Side-chain edits in a minibinder against an Asgard Roadblock/LAMTOR2 protein

The target is a Roadblock/LAMTOR2 domain-containing protein from the Asgard archaea, possibly a single domain of it. The site spans a loop, the strand residues beside it, a helix face and a patch near the chain ends. The binder is a 70-residue minibinder with three helices.

Target sequence: MGEDRGGGLSDLLKDFEEDTGIKSSAIVSRDGLVMASSLPRKTAGSDEDTVAANAARMLFLGEATGKELAKGDLKEVLLNYEDGKVALAGAGPYAAVMALIDTSIRLETGAILYAIGSLARKVRKLLEG

Starting binder: MTPAEKYIKFMIDDIDEHFTPENADYFKKQFKIAKEFWKKKKGFLDPHSQDIFEKSSDVIAKYLLEKIKQ

The two are predicted to dock like this:
């Protein structure tokens, strides 16, 4: 069997975890499929397939909202919850990156968005190379 | 339901909920181009997701094309 091209994507998630301490991350397709993941098989009662599908819905709604309000293309989404955060960023026309950020992570919002954006740029480059 | 059947339902429901003539090109790009992209870029989806994609993509594409014709 030839080498899995997705191995590079998994390495990018490992680097992201090492840089940020964020242990739950994924690279998902814009049509809601998992490309690479360090998510648990079940995340708070939701399976990985459902998490990826919902990430795609959030990105679609974000893009649609930006177009409707004449704000241009979506860059990042940050959702703040009582028990953590979810960050999303577009990674080119086919993919996005996602992080589930629990309360133990002490990064400021700007650092989270910088890190997820950096991951997204690396993913885009890998898919386009 | 199988994972592929769940994914088909998700995608059809998403199209039904959000498709408009004004965003047809967005849906076309996201699905039609992604279908050809993932065939060419094998190994970038995890194996479970690749199986879902292979079982679902024709059904979803046909549904979207019918929506566009309406």
């Amino acid at each position: 069997m030839g080498e899995d091209r997705g191995g590079g994507l998994s390495d990018l998630l490992k680097d992201f975890e090492e840089d940020t301490g964020i242990k739950s991350s994924a690279i998902v397709s814009r049509d809601g499929l998992v490309m690479a993941s360090s998510l648990p098989r079940k995340t708070a009662g939701s399976d990985e397939d459902t998490v990826a599908a919902n990430a795609a819905r959030m990105l679609f709604l974000g893009e649609a909202t930006g177009k409707e309000l004449a704000k241009g293309d979506l860059k990042e989404v940050l959702l703040n919850y009582e028990d953590g955060k979810v960050a999303l960023a577009g990674a080119g026309p086919y993919a996005a990156v996602m992080a589930l950020i629990d309360t133990s992570i002490r990064l400021e919002t700007g650092a989270i968005l910088y890190a997820i954006g950096s991951l997204a740029r690396k993913v885009r480059k890998l898919l386009e190379g | 339901m199988t994972p592929a059947e769940k994914y088909i339902k998700f995608m059809i429901d998403d199209i039904d909920e959000h498709f408009t003539p004004e965003n047809a090109d967005y849906f076309k790009k996201q699905f039609k181009i992604a279908k050809e992209f993932w065939k060419k870029k094998k190994g970038f989806l995890d194996p479970h997701s690749q199986d879902i994609f292979e079982k679902s993509s024709d059904v979803i594409a046909k549904y979207l094309l019918e929506k566009i014709k309406q």

All structures and binding outcomes here are computer predictions, not measurements. Each step makes one edit to the parent, the best design so far, and is compared with it.

1. What does p.Phe10Val do in the binder's first helix? It is predicted to impair binding. In the parent, Phe10 lies against target Ala53 and Arg57, while the valine variant has no reliable bound arrangement. A short, branched side chain probably cannot cover the helix surface that the ring reaches, and Phe10 stays.

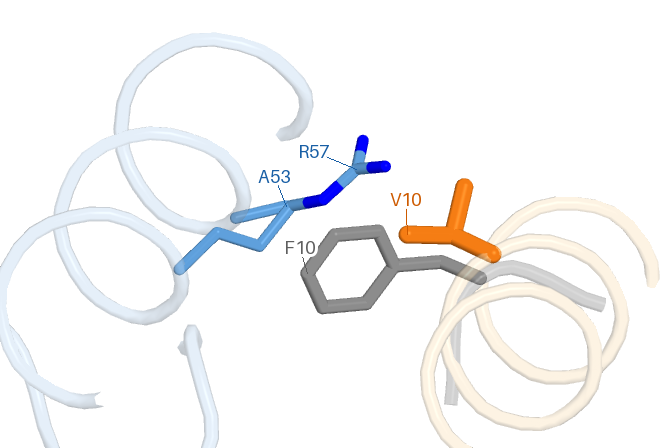
The p.Phe10Val edit beside target Ala53 and Arg57, with the old side chain gray, the new one orange and target residues blue. Each close-up shows one of several predicted models, with close polar atoms joined by dashes; some don't hold up in repeat predictions, and the text doesn't count them.

2. How does a charge reversal in helix 2, p.Lys42Glu, fare? Predicted binding is about the same, so the parent stands. Lys42 only grazes target Arg5, and glutamate finds no lasting partner. Elsewhere, binder Lys6 gains a hydrogen bond to target Thr50 and binder Asp14 loses its salt bridge to target Arg57, among other shifts. Charge at this peripheral position seems to matter little.

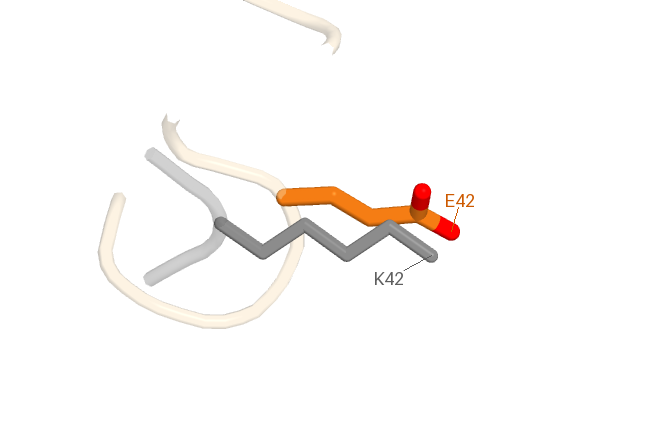
The p.Lys42Glu edit, with no target residue near enough to draw.

3. What follows from p.Phe37Asp, also in helix 2? The calculation strongly disfavors it. Phe37 rests against target Tyr94, and with aspartate the binder cannot be placed with confidence. Trading an aromatic contact for a small, charged group that prefers water is the likely cost. Phe37 is retained.

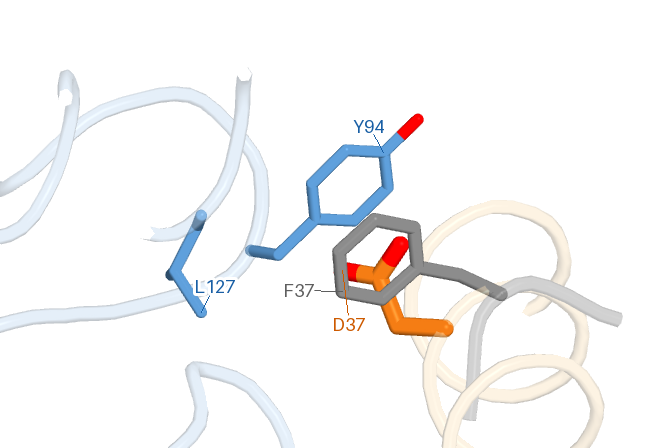
The p.Phe37Asp edit, overlaid on the parent, near target Tyr94 and Leu127.

4. Does p.Asp46Glu matter in the loop between helices 2 and 3? It leaves predicted binding essentially unchanged and is not kept. Either residue touches target Val34 and shares a backbone hydrogen bond with it, and either puts a negative charge near target Glu48. The longer side chain presents much the same chemistry.

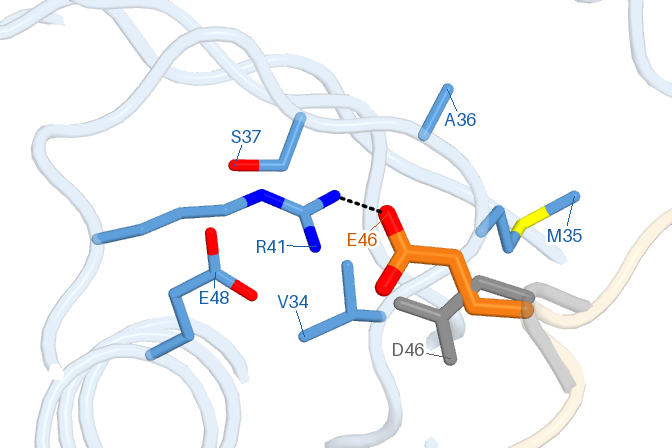
The p.Asp46Glu edit among target Val34, Met35 and Glu48.

5. What about p.Phe44Asn at the end of helix 2? The calculation shows no real preference, and the parent stays. Phe44 nestles among target Arg5, Leu9, Leu126 and Leu127, whereas asparagine merely brushes target Asp4. Other contacts rearrange, with binder Phe37 reaching target Met35 and binder Trp38 shifting to target Leu33. These may compensate, or the phenyl ring may contribute less than its contacts suggest.

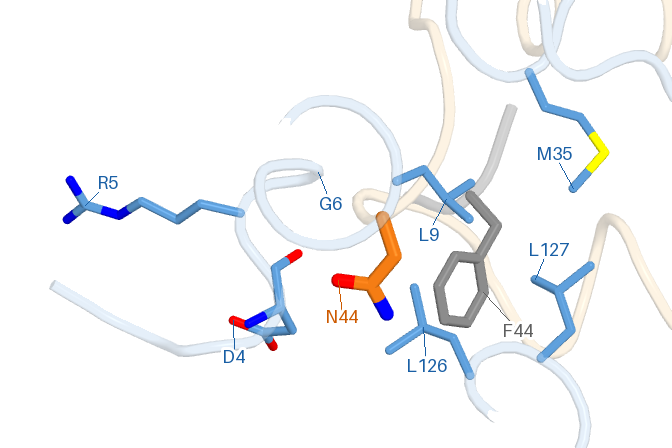
The p.Phe44Asn edit with target Asp4, Arg5, Leu9, Leu126 and Leu127.

6. How does the design respond to p.Tyr7Gln in helix 1? The edit is disfavored by the calculation and dropped. Tyr7 hydrogen-bonds to the backbone of target Asp31 and leans on target Leu33; the variant yields no dependable model of the complex. Glutamine can form hydrogen bonds too, but presumably lacks the reach and flat surface to do both jobs.

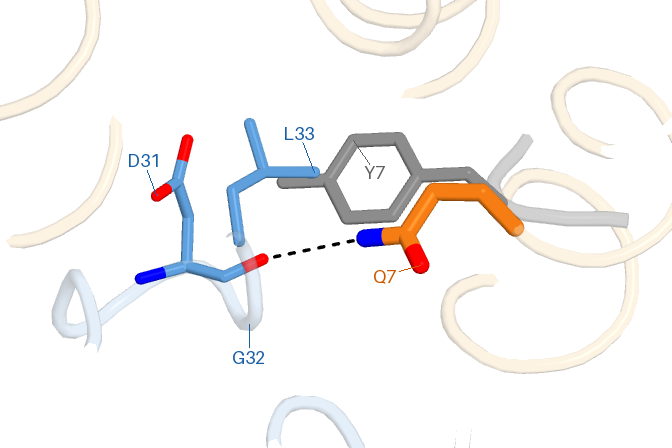
The p.Tyr7Gln edit beside target Asp31, Gly32 and Leu33.

7. What happens with p.Ser49Ile in helix 3? It is predicted to impair binding severely. Binder Ser49 sits against target Leu33 and hydrogen-bonds to the backbone of target Val34. With isoleucine, no convincing complex emerges, probably because the side chain adds bulk in close quarters and has no hydroxyl. Serine stays.

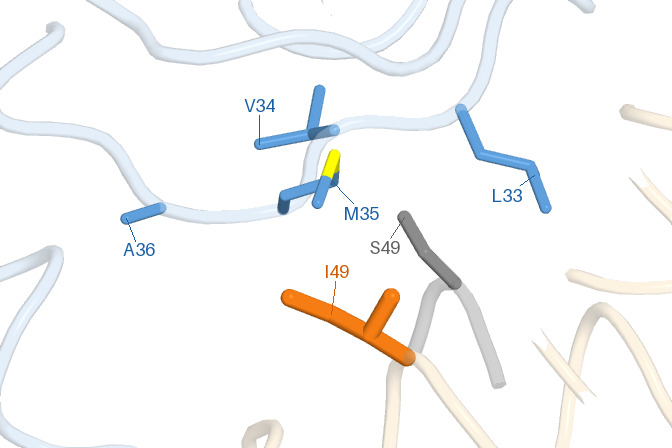
The p.Ser49Ile edit next to target Leu33, Val34 and Met35.

8. What is the effect of p.Phe27Val in helix 2? Computed binding holds about level, and the parent is retained. Both side chains touch target Phe60, so a smaller hydrophobic group appears sufficient. Binder His18 and Tyr26 also meet that ring in the parent and may share the load.

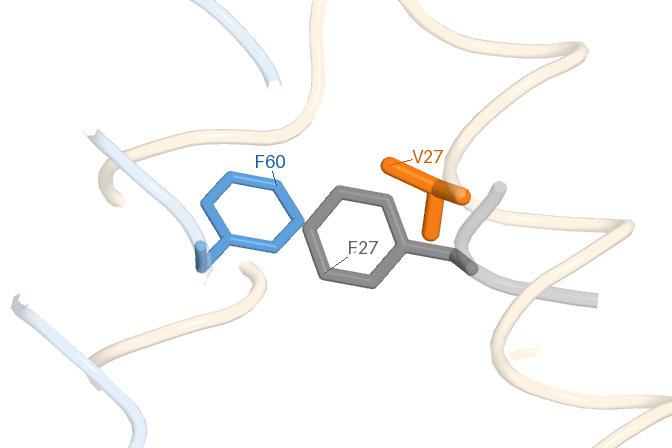
The p.Phe27Val edit beside target Phe60.

9. Does p.Gln30Trp, a turn farther along helix 2, make a difference? It is neutral in the calculation and is not carried forward. Gln30 skims target Arg30, Asp31 and Pro93, while tryptophan makes fuller contact with Arg30 and Asp31. Covering these charged loop residues with a large ring apparently brings little net benefit.

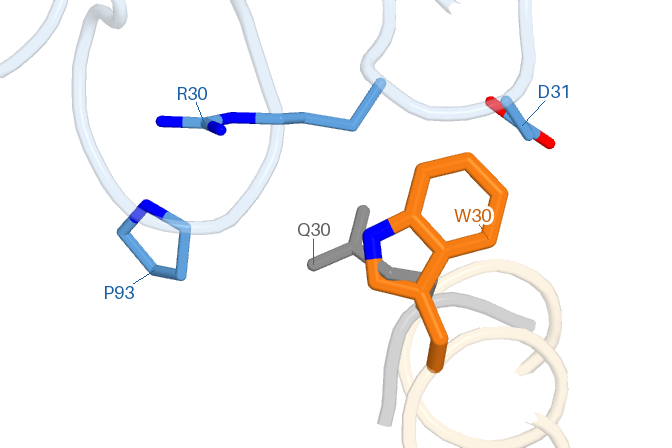
The p.Gln30Trp edit near target Arg30, Asp31 and Pro93.

10. How does p.Ser49Asp, a polar replacement in helix 3, compare? It is heavily disfavored by the calculation and discarded. The variant has no trustworthy placement, so serine's contacts with target Leu33 and Val34 have no clear successors. Polarity alone seems insufficient: aspartate is larger, is costly to bury and cannot donate a hydrogen bond as a hydroxyl does.

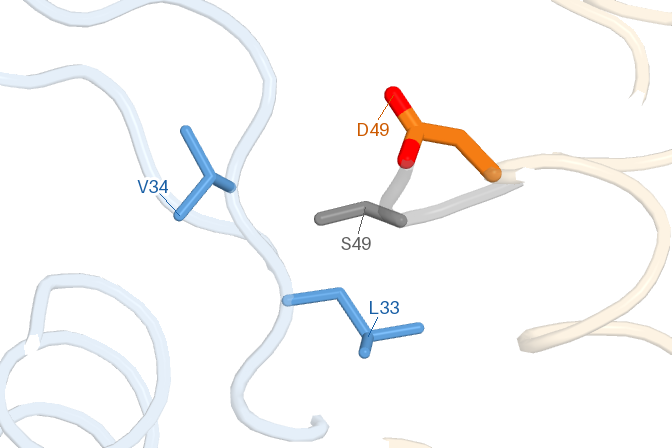
The p.Ser49Asp edit, overlaid on the parent, by target Leu33 and Val34.

11. What comes of enlarging the ring at the end of helix 2 with p.Phe44Trp? Predicted binding hardly moves, so the parent remains. Tryptophan meets target Arg5, Leu9, Leu126 and Leu127, just as phenylalanine does. The patch seems to accommodate the extra size without rewarding it.

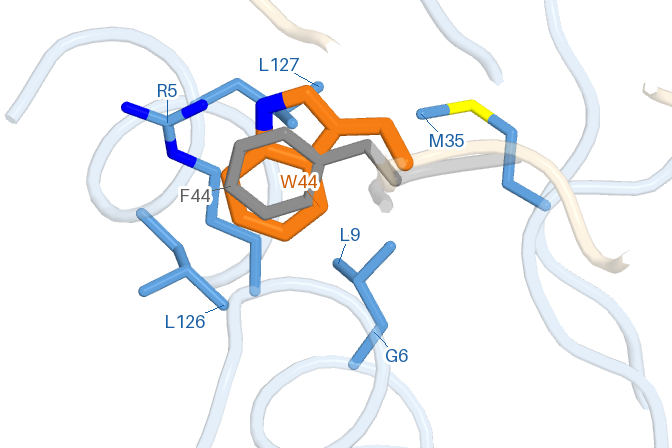
The p.Phe44Trp edit among target Arg5, Leu9, Leu126 and Leu127.

12. What does p.Asp46Thr do in the binder's loop? It is predicted to improve binding, and this variant becomes the parent. Threonine preserves the packing and backbone hydrogen bond with target Val34 while removing the negative charge near target Glu48. Relief of that repulsion is the likely reason, which fits the lack of change with glutamate in step 4.

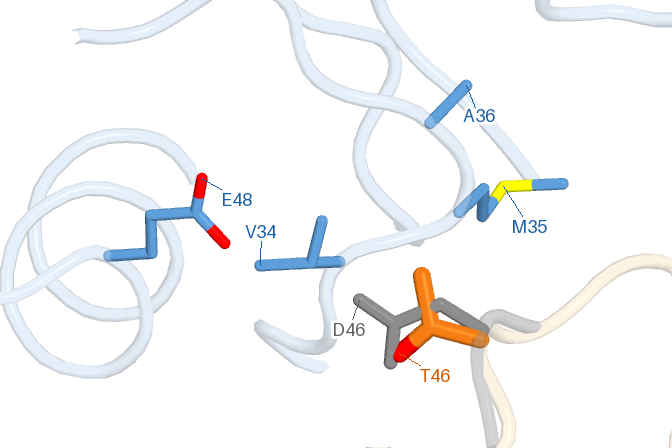
The p.Asp46Thr edit with target Val34, Met35 and Glu48.

13. How does p.Asp14Met in helix 1 turn out? The calculation favors it, and Met14 joins Thr46 in the parent. Asp14 forms a salt bridge with target Arg57 in the starting design but scarcely reaches it in the Thr46 design. Methionine lies against both Arg57 and Phe60 of the target. Its flexible, nonpolar chain plausibly suits the arginine's hydrocarbon stem and the neighboring ring better than a loosely paired charge.

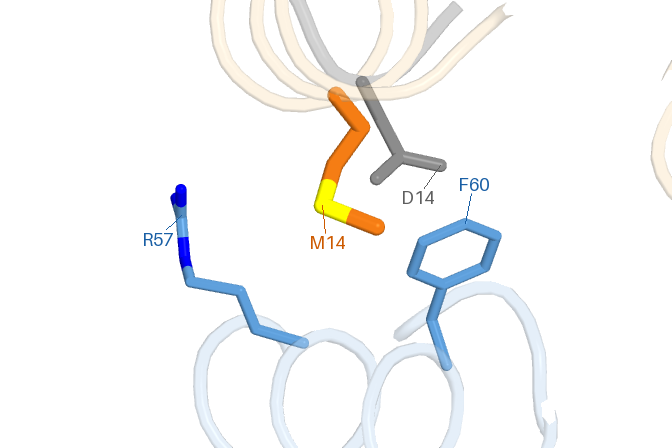
The p.Asp14Met edit beside target Arg57 and Phe60.

14. What if helix 3 receives an aromatic ring through p.Ser49Phe? A large loss of binding is predicted, and the edit is rejected. Phenylalanine touches target Leu33, Val34, Glu48 and Asp49, but serine's hydrogen bond to the Val34 backbone is gone, and binder Ile52 loses contact with Leu33. The ring seems to gain its contacts by disturbing a better local fit.

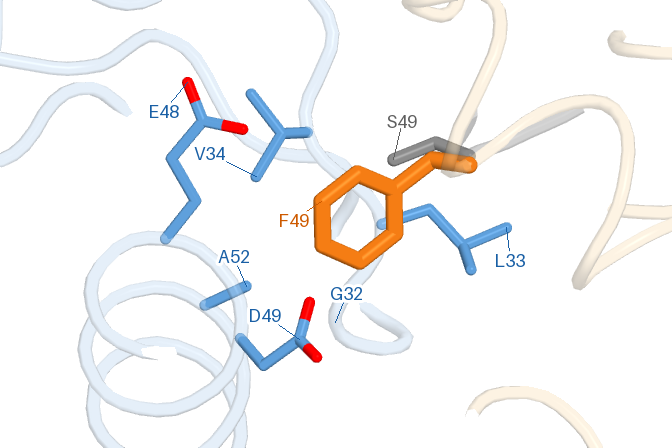
The p.Ser49Phe edit among target Leu33, Val34, Glu48 and Asp49.

15. And how does p.Ser49Leu fare at the same position? It is also strongly disfavored by the calculation, so serine remains. Where serine fits against target Leu33 and Val34, leucine gives no credible docked structure. Every replacement tried here is larger and lacks the hydroxyl, so crowding and the lost hydrogen bond cannot be separated as causes.

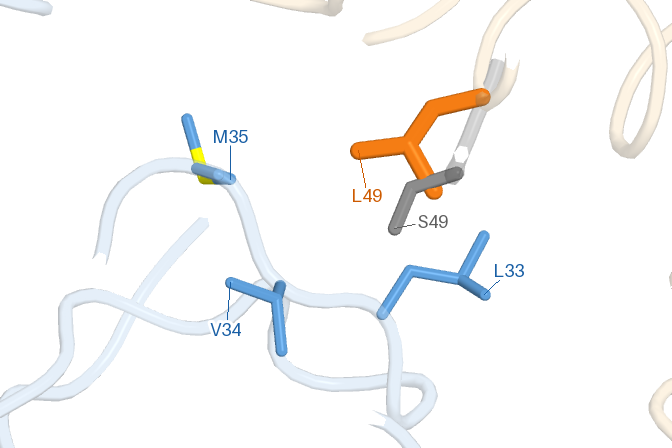
The p.Ser49Leu edit near target Leu33, Val34 and Met35.

16. What results from swapping rings in helix 1 with p.Phe10His? The swap is predicted to impair binding and is set aside. In this parent, Phe10 covers target Ala53, Ala56 and Arg57, of which histidine keeps only Ala53. Binder Lys6 gains a salt bridge to target Asp47 and binder Ala34 meets target Asp31, without making up the difference. A smaller, more polar ring probably matches this alanine-lined surface less well.

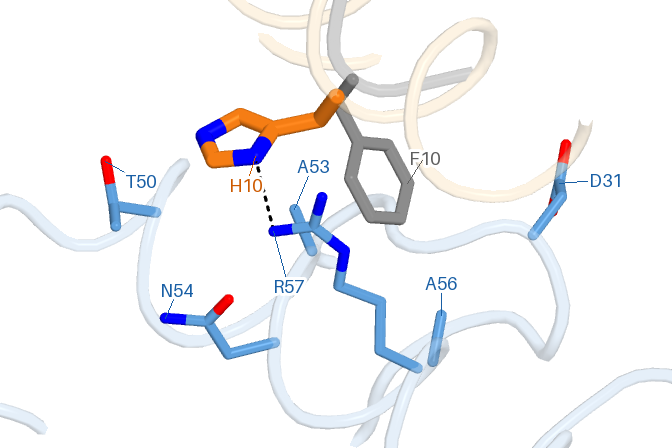
The p.Phe10His edit beside target Ala53, Ala56 and Arg57.

17. Does adding a hydroxyl there, with p.Phe10Tyr, change anything? The calculation disfavors it sharply, and Phe10 stays. The binder is modelled in a different orientation, with Tyr10 away from the Ala53 patch, hydrogen-bonding to the backbone of target Leu126 and touching Leu127 and Glu128. The original site may have no room or partner for the hydroxyl, though the relocated contacts cannot show this.

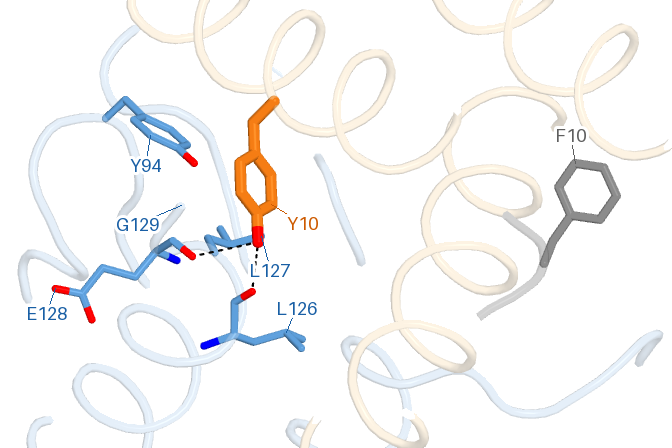
The p.Phe10Tyr edit, with the binders superimposed, near target Leu126, Leu127 and Glu128.

18. What does p.Pro3Tyr do near the start of helix 1? It is predicted to impair binding greatly and is not adopted. Pro3 makes only glancing contact with target Asp49. The variant docks differently, with Tyr3 against target Arg30, Asp31, Pro93 and Tyr94 and its backbone hydrogen-bonded to Asp31. Proline may help start the helix, but the contacts do not explain the size of the loss.

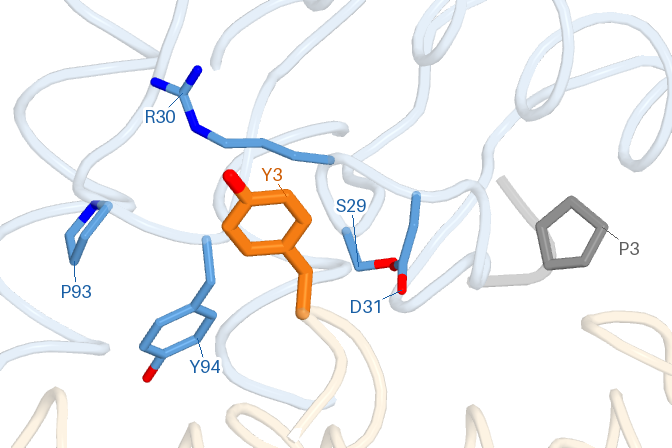
The p.Pro3Tyr edit, with the binders superimposed, near target Arg30, Asp31, Pro93 and Tyr94.

19. How does p.Phe44Tyr play out at the end of helix 2? It is favored by the calculation and is kept. Tyrosine retains the contacts with target Arg5, Leu9 and Leu127 and adds Leu126, which Phe44 misses in this parent. Binder Lys41 also reaches target Tyr94, while binder Gly43 loses its backbone hydrogen bond to target Gly6. The helix end may settle more favorably, but since asparagine and tryptophan are neutral in an earlier parent, packing alone does not explain the gain.

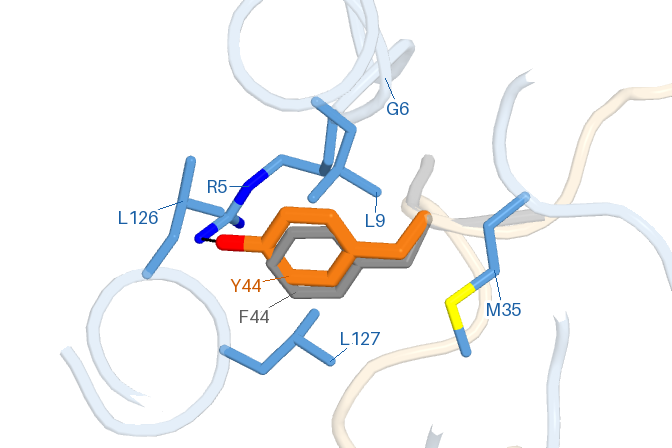
The p.Phe44Tyr edit among target Arg5, Leu9, Leu126 and Leu127.

The best design of the series carries p.Asp14Met + p.Phe44Tyr + p.Asp46Thr. It is predicted to bind far better than the starting binder, and its interface is modelled with confidence.

Final binder: MTPAEKYIKFMIDMIDEHFTPENADYFKKQFKIAKEFWKKKKGYLTPHSQDIFEKSSDVIAKYLLEKIKQ

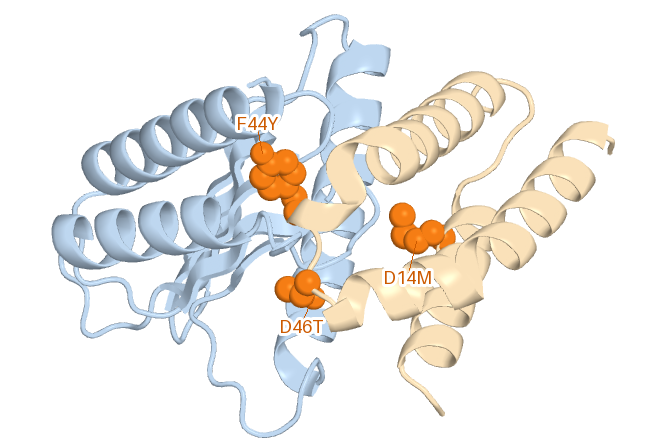
The whole final complex, with the target pale blue, the binder pale orange and the side chains that differ from the start as orange spheres.

What, then, does this target want from a binder? The predictions favor a close fit around the target loop from Asp31 to Val34, with a small, hydroxyl-bearing serine at binder position 49 and a tyrosine at position 7, both hydrogen-bonded to the loop's backbone. They also favor phenylalanine at position 10, over target Ala53, Ala56 and Arg57, and at position 37, against target Tyr94. Further predicted gains come from nonpolar Met14 by target Arg57 and Phe60, uncharged Thr46 by target Val34, and Tyr44 near the target's chain ends.

Binder positions 27, 30 and 42 tolerate the edits tried. The calculations argue against larger residues at 49, an acid at 37 or 46, smaller or more polar side chains at 10, glutamine at 7 and tyrosine in place of Pro3.